The target is a Bacteroidota protein containing an AraC/XylS-type helix-turn-helix domain. Its site is a largely helical surface, with an adjoining loop, where hydrophobic side chains lie among polar and charged ones.

Target sequence: MTTIFFTLIRQHFKEQHNVQFYADKLFISRKYLTKVINKTMYKSPRDIIHQVLVVEARMLLRNSNSNVNEVASQLKFSDQASFIKFLKKHVGKSPLEYKGSDLY

Starting nanobody (VHH) sequence: EVQLVESGGGVVQPGGSLRLSCVASRIISISEELAWYRQTPGNQRDWLATILFGGITFYADSVKGRFTVSRDNAKNTVYLQMNSLRPEDTALYYCRDFGGGYWGQGTLVTVSS

Computed backbone of the complex, before any changes:
């Protein structure tokens, strides 16, 4: 199951940020998915999806000619402000600060 | 059929460093998703670190900041760099994929003065 969860994340993480989507694709409850992933890695499924999004956001900011608004759109955030808030919450940095950091 | 082989263990002093290697027996068989574990006698294997696609990494709190997992796809090898080693890091270390692979023999790390 854990390998299939990682495969689904790889395929869908840019468009599907919600754990419920992945639990539905696995034909299990969110609670059961959380139990399995926590036993395997001591992490929640949400933490894994969010970290994957964080790493991709940095890659897009560094390796494309896309501005902050365009990266937010590519990762399906509702607007630039939501994307900025997400990054500040998860890495403590604005998109431009994170682009230049050695974190992650 | 595919086995992962751990190597690089040895005896080191507290504060020392060691780099472990995890190699697939065949060049095409190392998983994108791979984890390191360790085990002391009489205990379950304890998760330490995971590397996912795109080089994304996760660490147990007990090793975060001291251990680094990395991958060299050209060599079909995953590494665990262990810094600032402590006596409590003494254990048998294993790598394993999540695709139903088997446990290898492990590589022994002993941290003692």
């Amino acid at each position: 199951m854990t390998t299939i969860f990682f495969t689904l994340i790889r395929q869908h993480f840019k468009e599907q940020h919600n754990v419920q989507f992945y639990a539905d694709k696995l034909f299990i409850s969110r609670k059961y998915l959380t139990k399995v992933i926590n036993k395997t890695m001591y992490k929640s499924p949400r933490d894994i999806i969010h970290q994957v999004l964080v790493v991709e956001a940095r890659m897009l900011l560094r390796n494309s000619n896309s501005n902050v608004n365009e990266v937010a759109s590519q990762l399906k955030f509702s607007d630039q402000a939501s994307f900025i808030k997400f990054l500040k919450k998860h890495v403590g940095k604005s998109p431009l600060e994170y682009k230049g950091s050695d974190l992650y | 059929e595919v086995q992962l082989v751990e190597s690089g263990g040895g005896v080191v002093q507290p504060g020392g460093s060691l780099r472990l290697s995890c190699v697939a027996s065949r060049i095409i068989s190392i998983s994108e998703e791979l984890a390191w574990y360790r085990q002391t006698p009489g205990n379950q294997r304890d998760w330490l670190a995971t590397i996912l696609f795109g080089g994304i990494t996760f660490y147990a709190d007990s090793v975060k900041g001291r251990f680094t997992v990395s991958r060299d796809n050209a060599k079909n090898t995953v590494y665990l760099q262990m810094n600032s080693l402590r006596p409590e890091d003494t254990a048998l270390y294993y790598c394993r994929d999540f695709g139903g692979g088997y446990w290898g023999q492990g590589t022994l790390v002993t941290v003692s003065s």

All structures and mutational effects described here are computed, not measured. Numbering is sequential along each chain and follows no antibody scheme. Each step mutates the incumbent, the best design so far.

In the starting model, E32 and E33 of the binder's CDR1 form salt bridges with target R10. CDR2 covers much of the hydrophobic surface, framework residues D46 and W47 meet the target loop M41–K43, and CDR3 lies against the target's N-terminal helix.

Step 1. Carrying F53Q, the modelled complex appears far less stable than the incumbent. Binder F53, in CDR2, rests against target I9, R10 and V52, whereas the glutamine variant cannot be placed reliably. A polar amide is probably a poor substitute for a ring against these aliphatic surfaces. F53 stays.

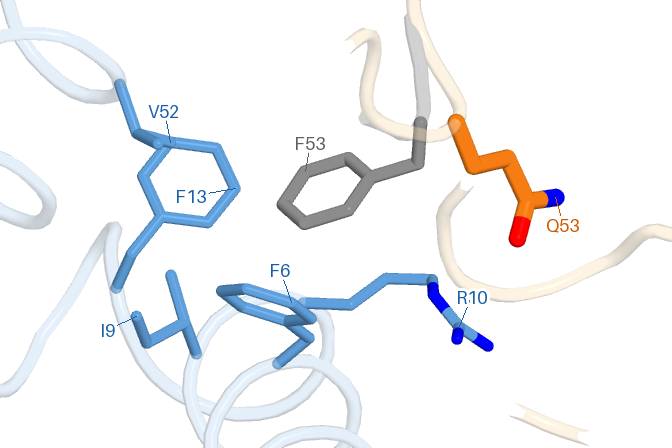
F53Q is overlaid on the earlier pose near target F6, I9, R10, F13 and V52, with the old side chain gray, the new one orange and target residues blue. Only one of the repeated predictions is pictured each time, with dashes for its possible hydrogen bonds; the discussion ignores those that don't recur across predictions.

Step 2. With E33N, the binder is expected to bind more tightly. In CDR1, E33 touches target F6 and pairs with R10; asparagine keeps the F6 contact but gives up the salt bridge. Binder W47 also gains a backbone hydrogen bond to target Y42. The charge may be dispensable because binder E32 already pairs with R10, and a neutral side chain may be easier to bury beside F6. This variant becomes the incumbent.

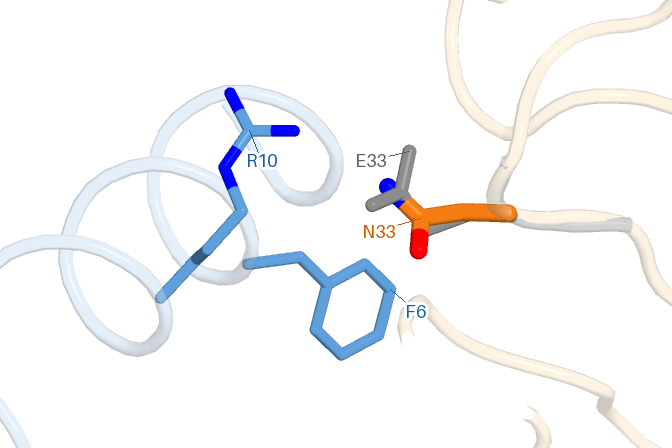
E33N is shown with target F6 and R10.

Step 3. F98L/G99D is predicted to reduce affinity greatly compared with the incumbent. In CDR3, F98 contacts target T2, T3, F6 and T40, and both F98 and G99 make backbone hydrogen bonds to T3. Leucine retains only F6, while D99 merely grazes T3, T7 and R10. Binder F53 gains target F13, but framework Y37 loses its hydrogen bond to the T40 backbone and W47 loses part of its hold on the loop. Weaker CDR3 anchoring is a plausible cause, although this step cannot separate the mutations.

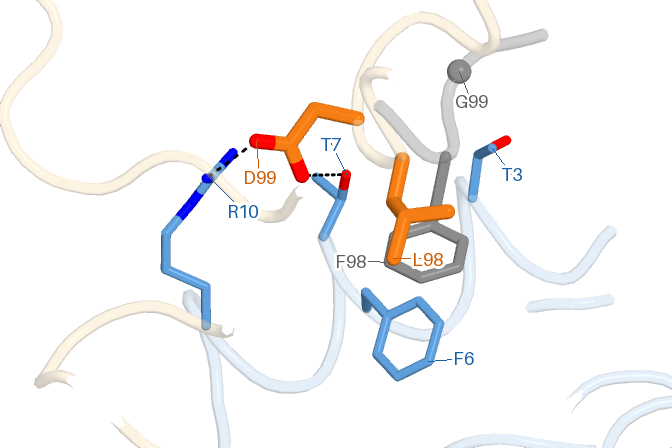
F98L/G99D is shown near target T3, F6, T7 and R10, with the old binder overlaid on the new pose.

Step 4. Consider F98P. Relative to the incumbent, predicted affinity is lowered. Proline keeps target F6 but misses T2, T3 and T40, and the backbone hydrogen bond to T3 disappears, consistent with proline's lack of an amide hydrogen. Binder W47 also loses its bond to target Y42. A new hydrogen bond from binder D97 to T3 may partly compensate.

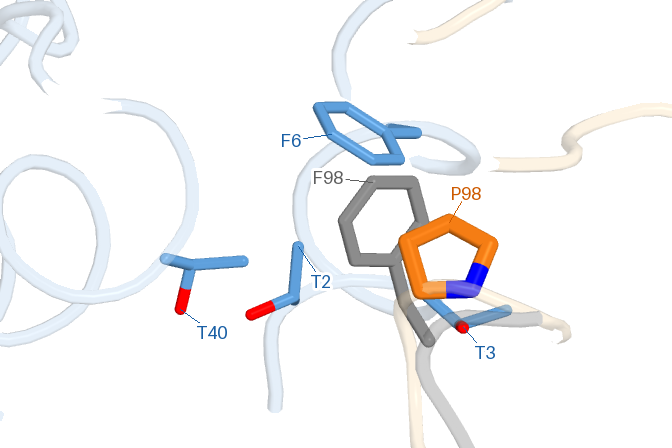
F98P is shown with target T2, T3, F6 and T40.

Step 5. Carrying N33E/F98D, the complex appears much less stable than the incumbent in prediction. Binder N33 and F98 both adjoin target F6, and no dependable binding geometry emerges once both are acidic. The pair undoes step 2 and replaces an aromatic ring with a charge, so both mutations may contribute.

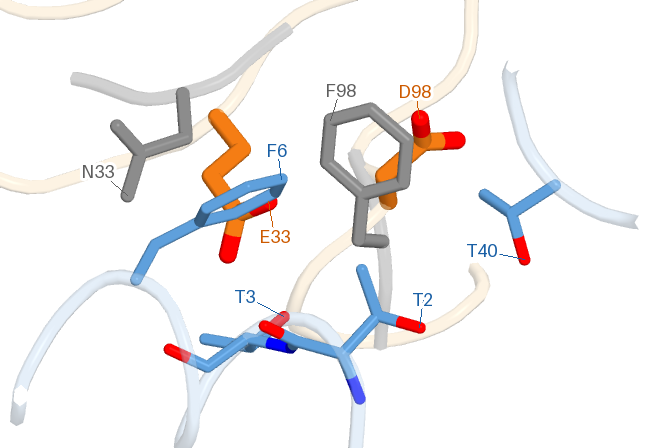
N33E/F98D is overlaid on the earlier pose beside target T2, T3, F6 and T40.

Step 6. With T50D/F58I, the binder is expected to bind far less tightly. Both CDR2 residues originally touch target M41, with F58 also reaching K43, I48 and Q51; the variant's placement is uncertain. A carboxylate beside methionine, the loss of the broad ring, or both could be responsible.

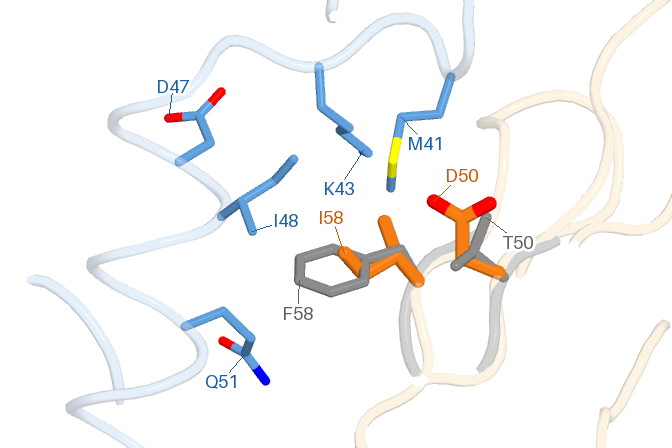
T50D/F58I is overlaid on the earlier pose near target M41, K43, D47, I48 and Q51.

Step 7. I28L/F98D is predicted to reduce affinity sharply against the incumbent. Binder I28, in CDR1, has no persistent target contact, whereas F98 sits between the target's N-terminal helix and T40. The variant yields no trustworthy arrangement. The old contacts point toward F98D, but the pair alone does not establish this.

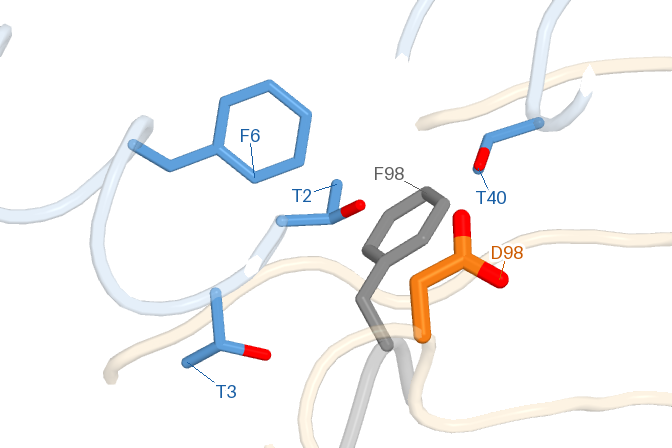
F98D is overlaid on the earlier pose among target T2, T3, F6 and T40.

Step 8. Consider L52M/F58Y. Computed affinity falls far below the incumbent's. In CDR2, L52 lies against target F6 and F58 against the patch around I48, and the variant has no well-defined position. Both mutations are conservative, so the loss may reflect a close fit that resists a longer chain or an added hydroxyl. The contacts do not settle which.

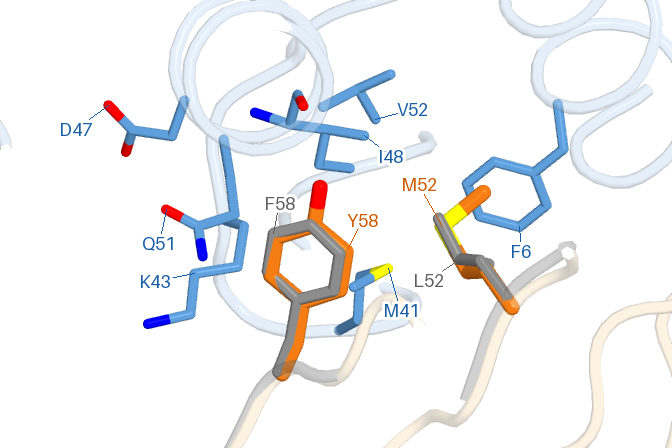
L52M/F58Y is overlaid on the earlier pose with target F6, M41, K43, D47, I48, Q51 and V52.

Step 9. Carrying F98D alone, the modelled complex appears far less stable than the incumbent. The ring's contacts with target T2, T3, F6 and T40 give way to an unresolved interface, probably because aspartate fills less space and is costly to remove from water. This mutation suffices for a large loss like those in steps 5 and 7.

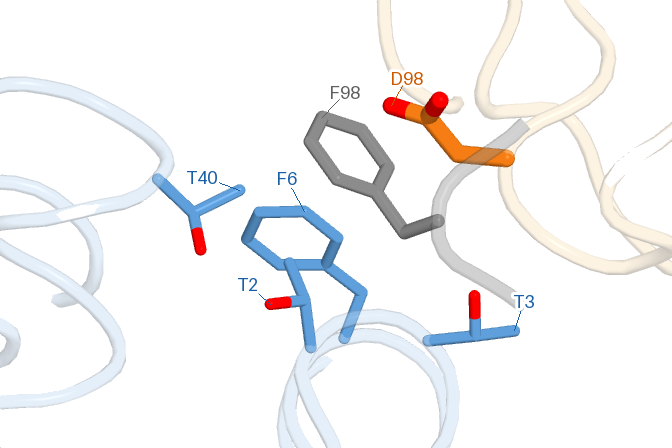
F98D is shown with target T2, T3, F6 and T40.

Step 10. With T50Y, the binder is expected to bind much less tightly. The compact threonine sits against target M41, while the tyrosine variant finds no convincing fit. There may be too little room here for an aromatic ring.

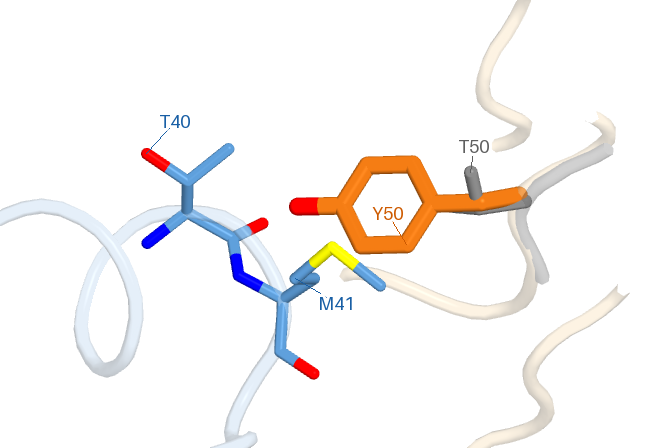
T50Y is overlaid on the earlier pose beside target T40 and M41.

Step 11. T50N, compared with the incumbent, is predicted to reduce affinity greatly. No reliable interface replaces the one in which T50 meets target M41. Asparagine is close to threonine in size, so bulk alone cannot explain both results at this position. Threonine's branched shape and methyl group may particularly suit the methionine.

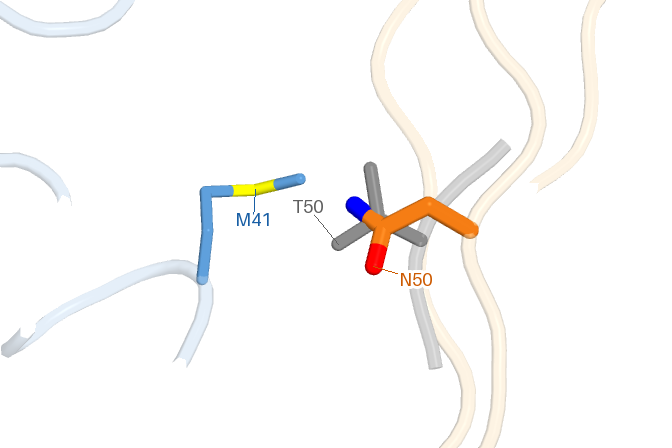
T50N is shown with target M41.

Step 12. Consider F58Y/F98L. Predicted affinity is much lower than the incumbent's. The pair alters both the CDR2 ring facing target I48 and the CDR3 ring facing F6, leaving the binder's orientation uncertain. F58Y has now appeared in two heavily disfavored pairs, but neither isolates its effect.

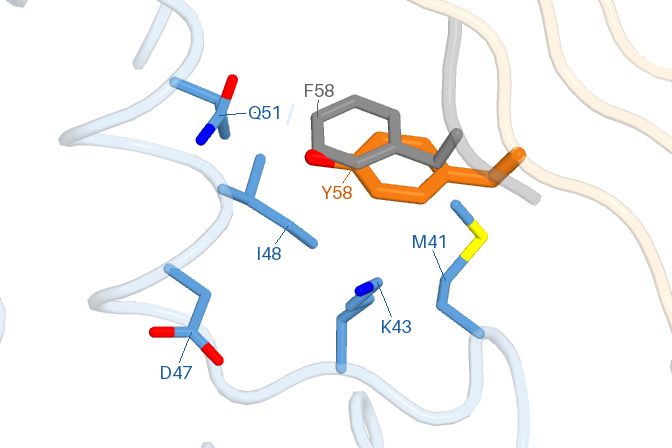
F58Y is shown with target M41, K43, D47, I48 and Q51.

Step 13. Carrying F58W, the predicted complex appears less stable than the incumbent. Tryptophan keeps target M41, K43 and I48 and adds a hydrogen bond to the M41 backbone, but loses Q51. Binder I56 picks up Q51, and binder F98 reaches M41. In the framework, however, Y37 and D46 lose their hydrogen bonds to target T40 and Y42, and W47 leaves M41. The larger ring seems to fit at the expense of these framework contacts.

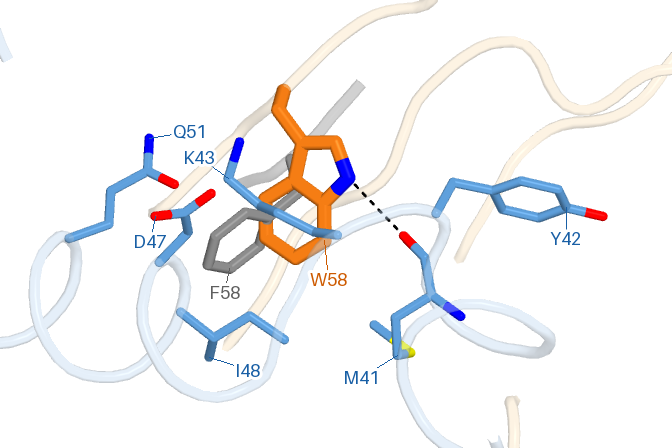
F58W is shown with target M41, Y42, K43, D47, I48 and Q51.

Step 14. With F58G, the binder is expected to bind far less tightly. Glycine removes the side chain spanning target M41, K43, I48 and Q51, and no credible binding mode remains. Together with the milder loss for tryptophan, this suggests that the patch needs substantial nonpolar cover.

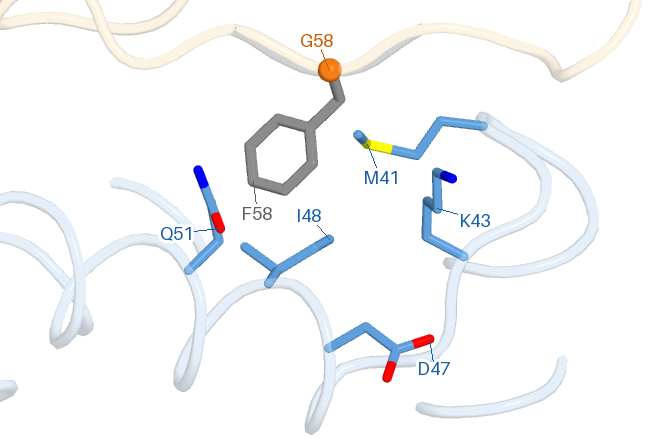
F58G is overlaid on the earlier pose near target M41, K43, D47, I48 and Q51.

Step 15. F98G is predicted to reduce affinity steeply relative to the incumbent. Without a side chain to meet target T2, T3, F6 and T40, the binder cannot be positioned with confidence. Lost packing is the likely cause, perhaps compounded by a more flexible CDR3.

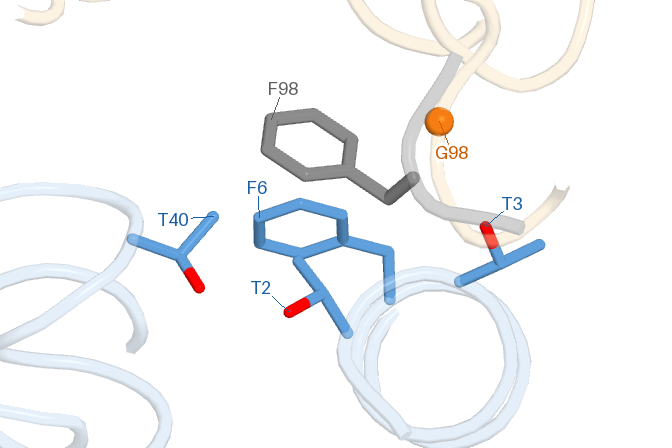
F98G is shown with target T2, T3, F6 and T40.

Step 16. Consider I56V/G100Y. Relative to the incumbent, which still carries only E33N, predicted affinity is raised. In CDR2, valine keeps isoleucine's contacts with target V52 and V55 and adds Q51. Position 100 in CDR3 makes no lasting target contact as either glycine or tyrosine. Backbone hydrogen bonds from binder W47 to target Y42 and from binder G99 to target T3 are lost. The contacts do not clearly explain the gain, and neither mutation can be credited alone. Both pass into the new incumbent.

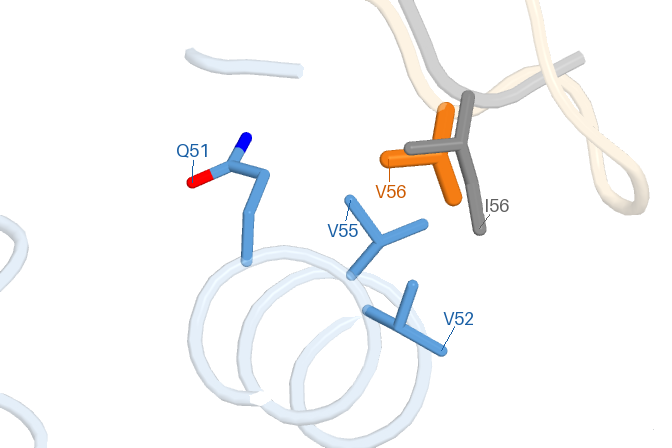
I56V is shown with target Q51, V52 and V55.

Step 17. Carrying F98L, the modelled complex appears less stable than the incumbent. F98 now touches target T2, F6 and T40 and makes a backbone hydrogen bond to T3; leucine keeps only F6. It apparently supplies hydrophobicity without the ring's reach. The loss is milder than in steps 3 and 12, suggesting that G99D and F58Y add harm there, although the incumbent has since changed. F98 stays.

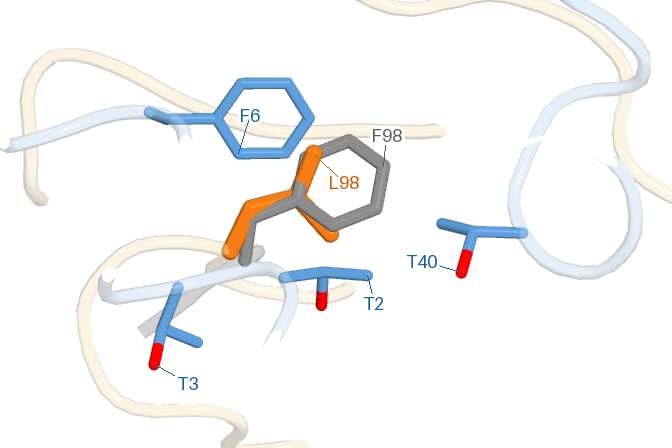
F98L is shown with target T2, T3, F6 and T40.

The best design overall is E33N/I56V/G100Y. It is predicted to bind far better than the starting nanobody, and its interface is modelled with moderate confidence.

Final sequence: EVQLVESGGGVVQPGGSLRLSCVASRIISISENLAWYRQTPGNQRDWLATILFGGVTFYADSVKGRFTVSRDNAKNTVYLQMNSLRPEDTALYYCRDFGYGYWGQGTLVTVSS

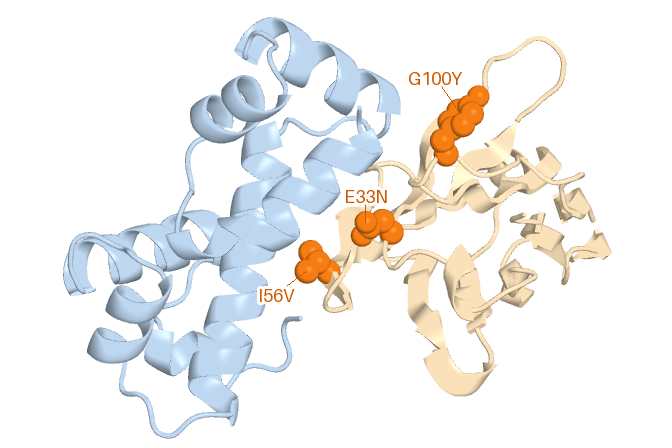
The whole final complex is shown with the target pale blue, the binder pale orange and the side chains of E33N/I56V/G100Y as orange spheres.

For this target, the predictions favor a binder built around phenylalanines: F53 against target I9, R10 and V52; F58 against M41, K43, I48 and Q51; and F98 against T2, F6 and T40, with its backbone bonded to T3. Around these, they favor threonine at binder position 50 beside target M41, neutral asparagine at 33 beside F6, and V56 together with Y100. The best model also retains binder L52 on target F6, the salt bridge from E32 to target R10, and framework Y37, D46 and W47 along target T40–K43, although none of these is tested alone. The predictions disfavor glutamine at 53, tyrosine or asparagine at 50, removing or enlarging the ring at 58, and smaller or acidic residues at 98.